User: A tyrosine on a target loop lies against two helices of this 88-residue minibinder. The target is a DUF1905 domain-containing protein.

Target sequence: MVTYVNPGPIEYEGVLERSDVVNASAYIPFPFDVKELFGVTGRVPVIARFDDVEYRGSLVSYGGPHRMLMLKEIREQLGKHPGDSVRVRIELDTAQRTVELAADVAQAFTTGGVTDTFRGFSYSAQREYNGWIEEAKRPQTRLSRIDKAVALLSEGKRLR

Starting binder: NKLSKEEVDEVVSSLSEELEDEDIDVEELADKISELVEKYKDTNPELSKVLAQALHKLQEENMRNENITYKELKKFAKKLIKELRKLK

Predicted structure:
Amino acid sequence: MVTYVNPGPIEYEGVLERSDVVNASAYIPFPFDVKELFGVTGRVPVIARFDDVEYRGSLVSYGGPHRMLMLKEIREQLGKHPGDSVRVRIELDTAQRTVELAADVAQAFTTGGVTDTFRGFSYSAQREYNGWIEEAKRPQTRLSRIDKAVALLSEGKRLR
Amino acid sequence: NKLSKEEVDEVVSSLSEELEDEDIDVEELADKISELVEKYKDTNPELSKVLAQALHKLQEENMRNENITYKELKKFAKKLIKELRKLK
């Protein structure tokens, strides 16, 4: 588990810049020292507010200063283009991402004694289990997948 | 260029080792690629550029798909490894 220093909210005026890495893409630079603020040199998970719209994302380095990717969808929602100013508010995302289980799945995992094992896996692994169960269109297939998930989890195994 | 080919092989080996961990997530893969971009930015700019483009695409996927899976990560990484081998 990566441990971050939490500097609290950081606000600044950013300028939307065209990507020098991938054509037709854009980003907002983060002009502060990430190691000083967050205690790490790598990626920082953040909740960002651009003008009046909030997004979950990351501060990421592509071989230089950290920046936050500005998806085309986000730029369109803001009505902004490269060269435009954006009010930026960034704070560390401290929420632990968890996969929400339907009541029948959660009860089966509790009854099978595998809930802690399931929650001990990465978010991606938890999502693969839940997605596989929820893909079932017929109730008997759903029940079979729940039973198989409990069996695999009892062995400490991922879905694969 | 013999040195360049050896650096590509080193990166491919490093990425392959990272994928052996079935618990790897998008954040861990992104951190690894970012590390490699920085490592080679001065000594092998073409390699670093391919890695940076891959990192950018990975972050696009992560932001659009809050639930990117290990299968999708593995497919992404295999495609990157194939692209890197073309640099040799």
């Amino acid at each position: 588990m990566v441990t971050y220093v939490n500097p609290g909210p950081i606000e600044y005026e950013g300028v939307l810049e065209r990507s020098d890495v991938v054509n037709a893409s854009a980003y907002i630079p983060f002009p502060f020292d990430v190691k000083e603020l967050f205690g790490v040199t790598g990626r920082v998970p953040v909740i960002a507010r651009f003008d009046d719209v909030e997004y979950r994302g990351s501060l990421v380095s592509y071989g230089g200063p950290h920046r936050m990717l500005m998806l085309k969808e986000i730029r369109e929602q803001l009505g902004k283009h490269p060269g435009d100013s954006v009010r930026v508010r960034i704070e560390l995302d401290t929420a632990q991402r968890t996969v929400e289980l339907a009541a029948d799945v959660a009860q089966a995992f509790t009854t099978g004694g595998v809930t802690d094992t399931f929650r001990g896996f990465s978010y991606s692994a938890q999502r693969e289990y839940n997605g596989w169960i929820e893909e079932a269109k017929r109730p008997q297939t759903r029940l079979s997948r729940i039973d198989k998930a409990v069996a695999l989890l009892s062995e400490g195994k991922r879905l694969r | 260029n013999k040195l360049s080919k050896e650096e590509v092989d080193e990166v491919v080996s490093s990425l392959s080792e990272e994928l052996e961990d079935e618990d790897i997530d998008v954040e861990e893969l992104a951190d690894k690629i970012s590390e490699l971009v920085e490592k080679y930015k001065d000594t092998n700019p073409e390699l670093s550029k391919v890695l940076a483009q891959a990192l950018h695409k990975l972050q696009e996927e992560n932001m659009r798909n809050e639930n990117i899976t290990y299968k999708e990560l593995k497919k992404f990484a295999k495609k990157l490894i194939k692209e890197l081998r073309k640099l040799k």

How are mutations judged?

Reply: Each step is compared with the baseline, the best design so far. Structures and binding changes alike come from a computational model's assessment of each variant's interface, not from measurement.

User: Binder A30, in helix 2, has no steady target contact. What does A30L do?

Reply: Predicted binding is much stronger, and A30L enters the baseline. Leucine packs against target R43, probably reaching the arginine's hydrocarbon stem where alanine falls short. Binder E27 also gains a backbone hydrogen bond to that arginine.

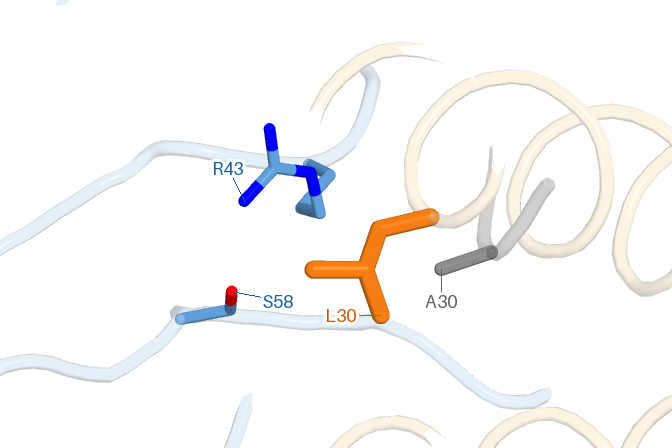
A30L with target R43 and S58, showing the old side chain in gray, the new in orange and target residues in blue. The close-ups each come from a single predicted structure, whose polar contacts are dashed; only those that persist from model to model count as bonds in the text.

User: Binder K71, in helix 4, only grazes target E128. What about K71E?

Reply: Predicted binding is essentially unchanged, so the baseline stays. The glutamate rests against target R160 but also nears the like-charged E128, effects that may cancel.

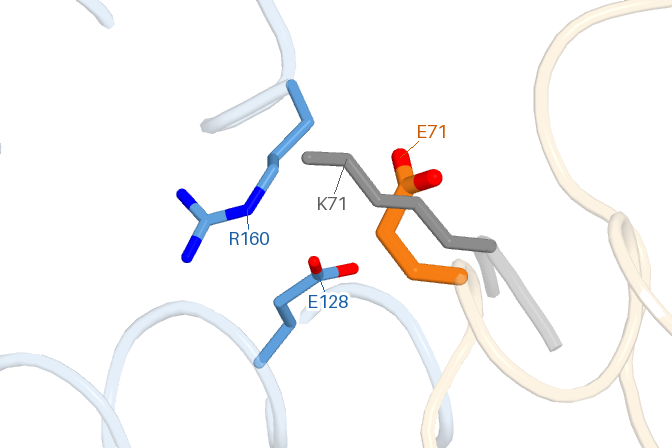
K71E with target E128 and R160.

User: D23E/T69V changes two binder loops. D23 contacts target F121, hydrogen-bonds to the S122 backbone and forms a salt bridge with R158. Binder T69 touches target E128.

Reply: Predicted affinity decreases. Binder V69 keeps its contact, while E23 keeps only the salt bridge. Glutamate may be too long to fit beside target F121 and S122, though either mutation could be responsible.

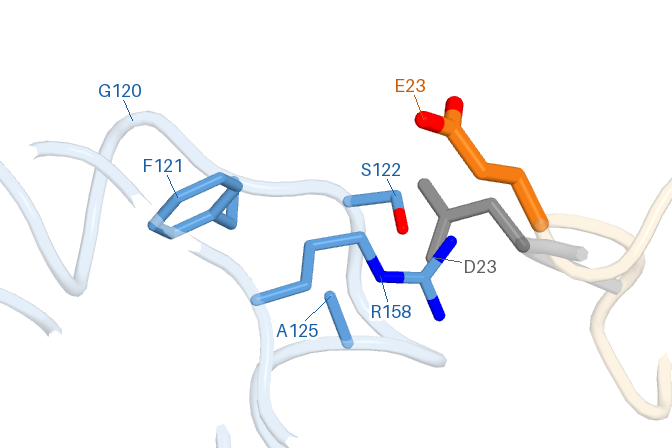
D23E with target F121, S122 and R158.

User: In helix 2, binder L30 touches target R43, and binder E38 touches target S61. How does L30W/E38T fare?

Reply: Predicted binding is reduced. Tryptophan spreads across target R43, S58 and V60, and threonine meets target G63, but binder D31 loses its salt bridge to that arginine. The bulky ring may disturb its neighbors, although its effect is not isolated.

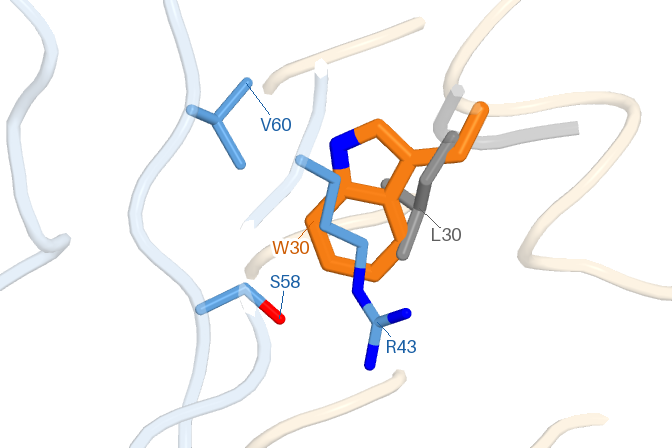
L30W with target R43, S58 and V60.

User: And M63Q/E66P? Binder M63, in helix 3, lies against target L69 and L71. Binder loop residue E66 skims target R97, Y123 and R127.

Reply: Predicted binding is far weaker. Glutamine still meets both leucines, and proline brushes target Y123 and R127. A polar amide probably suits this hydrophobic patch poorly, and proline may also constrain the loop.

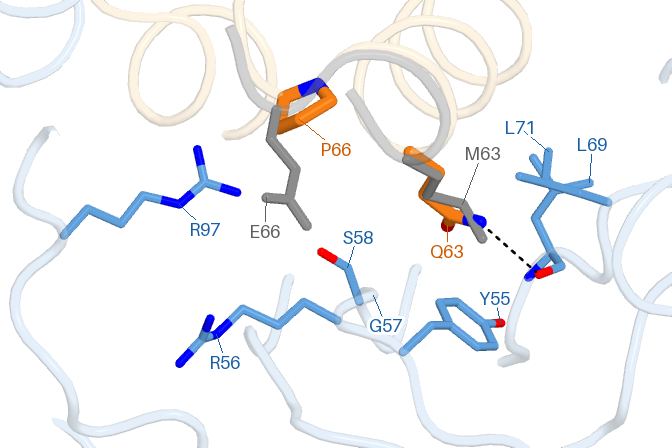
M63Q/E66P with target Y55, L69, L71 and R97.

User: D23Y/I68H replaces the aspartate beside target F121, S122 and R158, plus a loop isoleucine whose backbone hydrogen-bonds to target S124.

Reply: The pair reduces predicted binding. Tyrosine makes only glancing contact with target S124, E128 and L159, as does histidine with R127. Both positions lose their hydrogen bonds, which plausibly explains the cost.

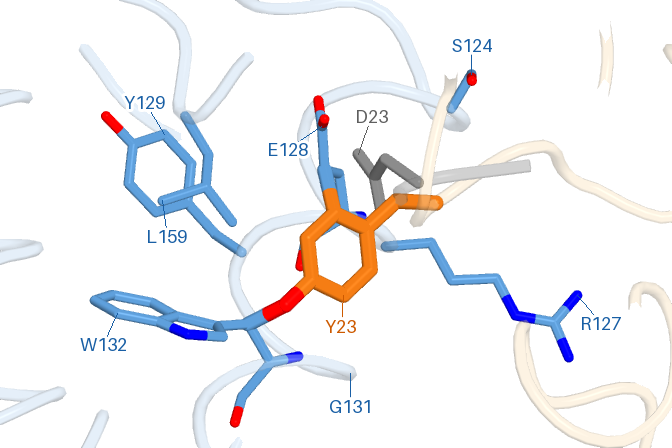
D23Y with target S124, E128 and L159, the old binder overlaid on the new pose.

User: What about M63Q/Y70A? The methionine covers target L69 and L71, while binder Y70, in helix 4, leans on target R158.

Reply: Predicted affinity decreases sharply. Glutamine touches target Y55 and G57 as well as the leucines, while alanine scarcely reaches the target. M63Q is common to two large losses, suggesting that extra contacts cannot replace hydrophobic character, though it never appears alone.

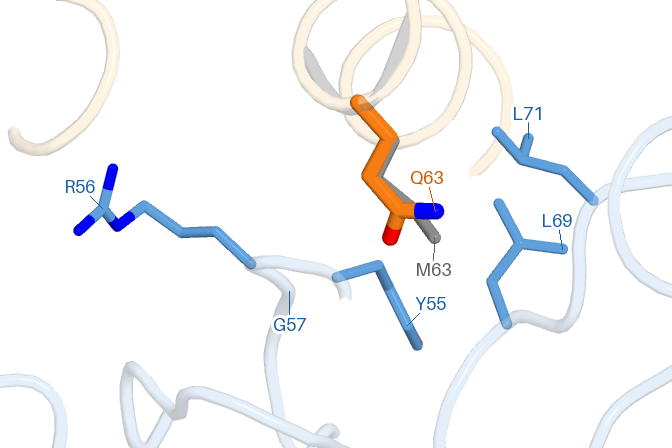
M63Q with target Y55, G57, L69 and L71.

User: Binder loop residue D25 touches target S122, and binder A52, in helix 3, touches target Y62. What follows from D25Y/A52E?

Reply: Predicted binding is weaker. The new tyrosine finds no lasting partner, while glutamate stays against target Y62. The lost loop contact or a charge beside the aromatic ring could be the cause.

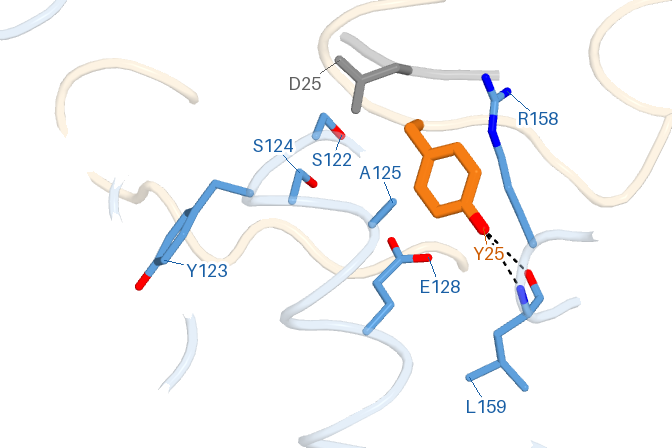
D25Y with target S122, Y123 and S124.

User: E22Q/Y70D alters two binder residues that meet target R158: E22 through a backbone hydrogen bond, Y70 through packing.

Reply: Predicted affinity stays about level, and the baseline stands. Neither new residue holds a steady contact, and binder D23 loses its salt bridge to target R158. That arginine seems to contribute little.

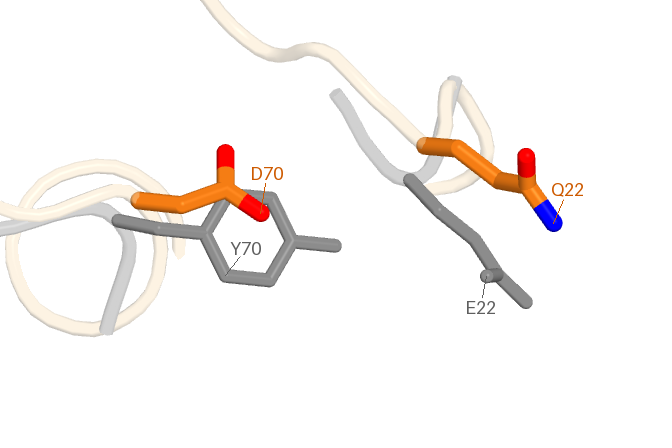
E22Q/Y70D, with the old binder overlaid on the new pose and no target residue near enough to draw.

User: Binder L55, in helix 3, sits against target V60 and Y62, and binder D23 against target F121, S122 and R158. What does D23Q/L55R do?

Reply: Predicted binding is greatly reduced. The binder cannot be placed reliably, so contacts offer no explanation. Arginine might be forcing a charge into a hydrophobic patch, while glutamine might spoil the loop's fit.

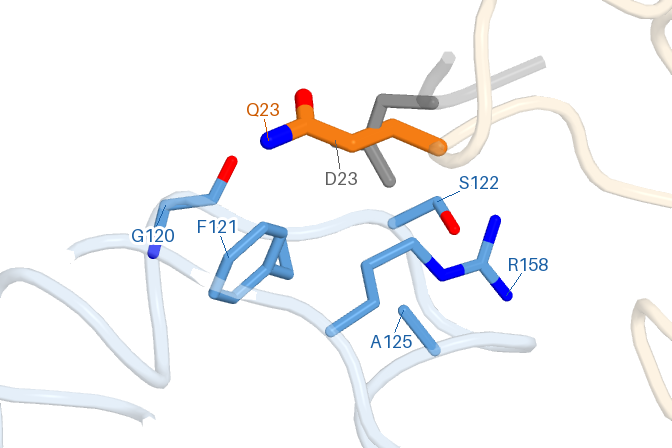
D23Q with target F121, S122 and R158.

User: And E38S/Y70N, where the glutamate touches target S61 and the tyrosine target R158?

Reply: There is little change in predicted binding, and neither mutation is kept. Serine lightly brushes target S61 and G63, and asparagine has no stable contact. Both original side chains appear dispensable.

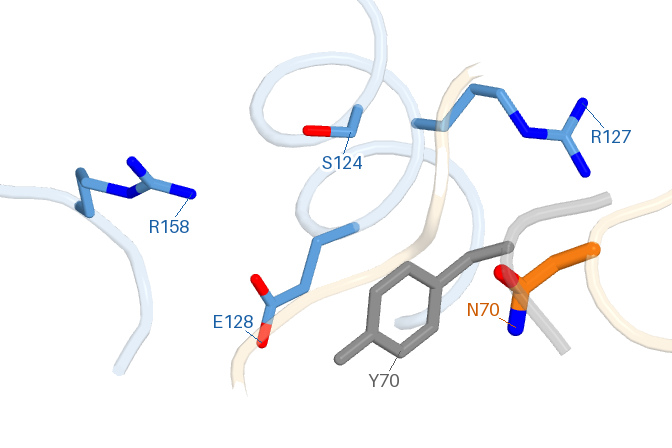
Y70N with target S124, R127, E128 and R158.

User: Binder D25 rests on target S122. Binder R64, in helix 3, touches target L71 and forms a salt bridge with E73. How about D25E/R64K?

Reply: Predicted affinity decreases. Lysine keeps both contacts, and glutamate adds hydrogen bonds to target S122, Y123 and S124. However, binder E27 loses its salt bridge and backbone hydrogen bond to target R43, which may outweigh those gains.

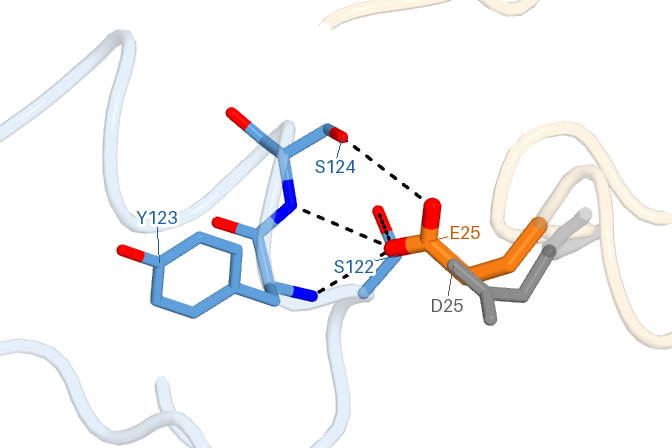
D25E with target S122, Y123 and S124.

User: K41Y/Y70A replaces a helix 2 lysine lying against target Y62 and G63, along with the tyrosine on target R158.

Reply: Predicted binding is improved, and both mutations join the baseline. Binder Y41 keeps the lysine's partners, and A70 touches target S124. An aromatic ring may cover the target's Y62 loop better, but the two contributions cannot be separated. Alanine's acceptance here further implicates M63Q in the earlier loss.

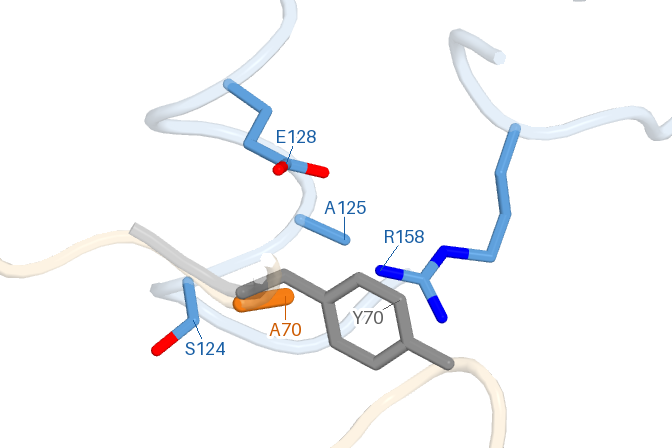
Y70A with target S124, A125, E128 and R158.

User: Binder E38 touches target S61, while binder K57, in helix 3, has no steady partner. What comes of E38Q/K57Y?

Reply: Predicted affinity increases, making this the baseline. Glutamine retains the contact and hydrogen-bonds to the backbone of target T41, while tyrosine packs against target V22. Either could help: an amide can donate a hydrogen bond where a carboxylate cannot, and a ring offers valine a broad nonpolar face.

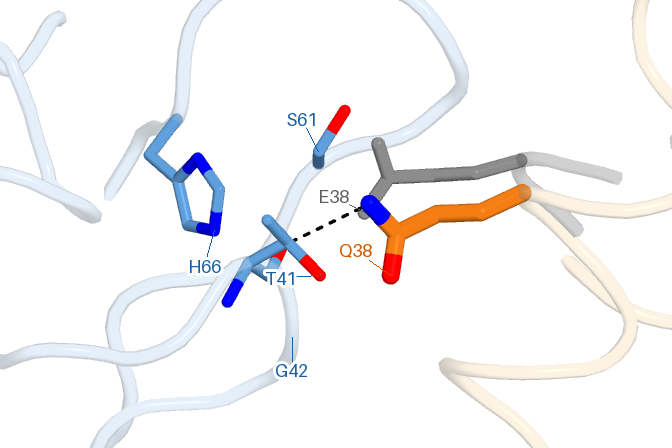
E38Q with target T41, G42, S61 and H66.

User: Binder loop residue N44 makes no lasting target contact. What about N44F?

Reply: Predicted binding is effectively unchanged, so asparagine stays. Phenylalanine finds no partner either, presumably because the position is too far from the target.

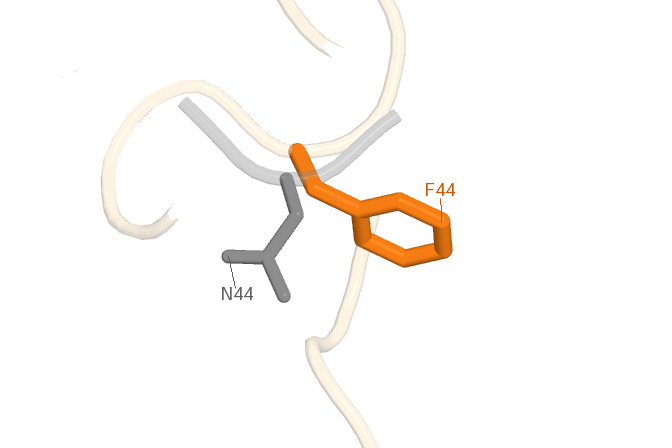
N44F, with no target residue near enough to draw.

User: Which design is best overall?

Reply: The one carrying A30L/E38Q/K41Y/K57Y/Y70A. Its predicted binding is much stronger than the starting binder's, and its interface is modelled with confidence.

Final binder: NKLSKEEVDEVVSSLSEELEDEDIDVEELLDKISELVQKYYDTNPELSKVLAQALHYLQEENMRNENITAKELKKFAKKLIKELRKLK

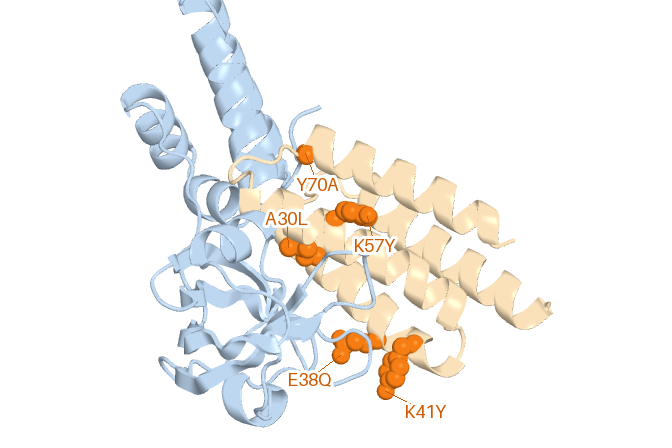
The final complex, with the target pale blue, the binder pale orange and the mutated side chains as orange spheres.

User: What does this target want from a binder?

Reply: The predictions favor hydrophobic side chains along binder helix 3: L55 on target V60 and Y62, M63 on target Y55, L69 and L71, and possibly Y57 on target V22. Nearby, binder R64 pairs with target E73.

In helix 2, they favor leucine at position 30, the only gain traced to a single mutation. It packs against target R43, which also forms salt bridges with binder E27 and D31. An amide at binder position 38 and a tyrosine at 41 hydrogen-bond to the target backbone at T41 and G63. In the binder loop, the short aspartates D23 and D25 suit the surface around target S122.

The losses all come from paired mutations, so the warnings are tentative: avoid polar or charged residues at binder positions 52, 55 and 63, tryptophan at 30, and longer side chains at 23 and 25.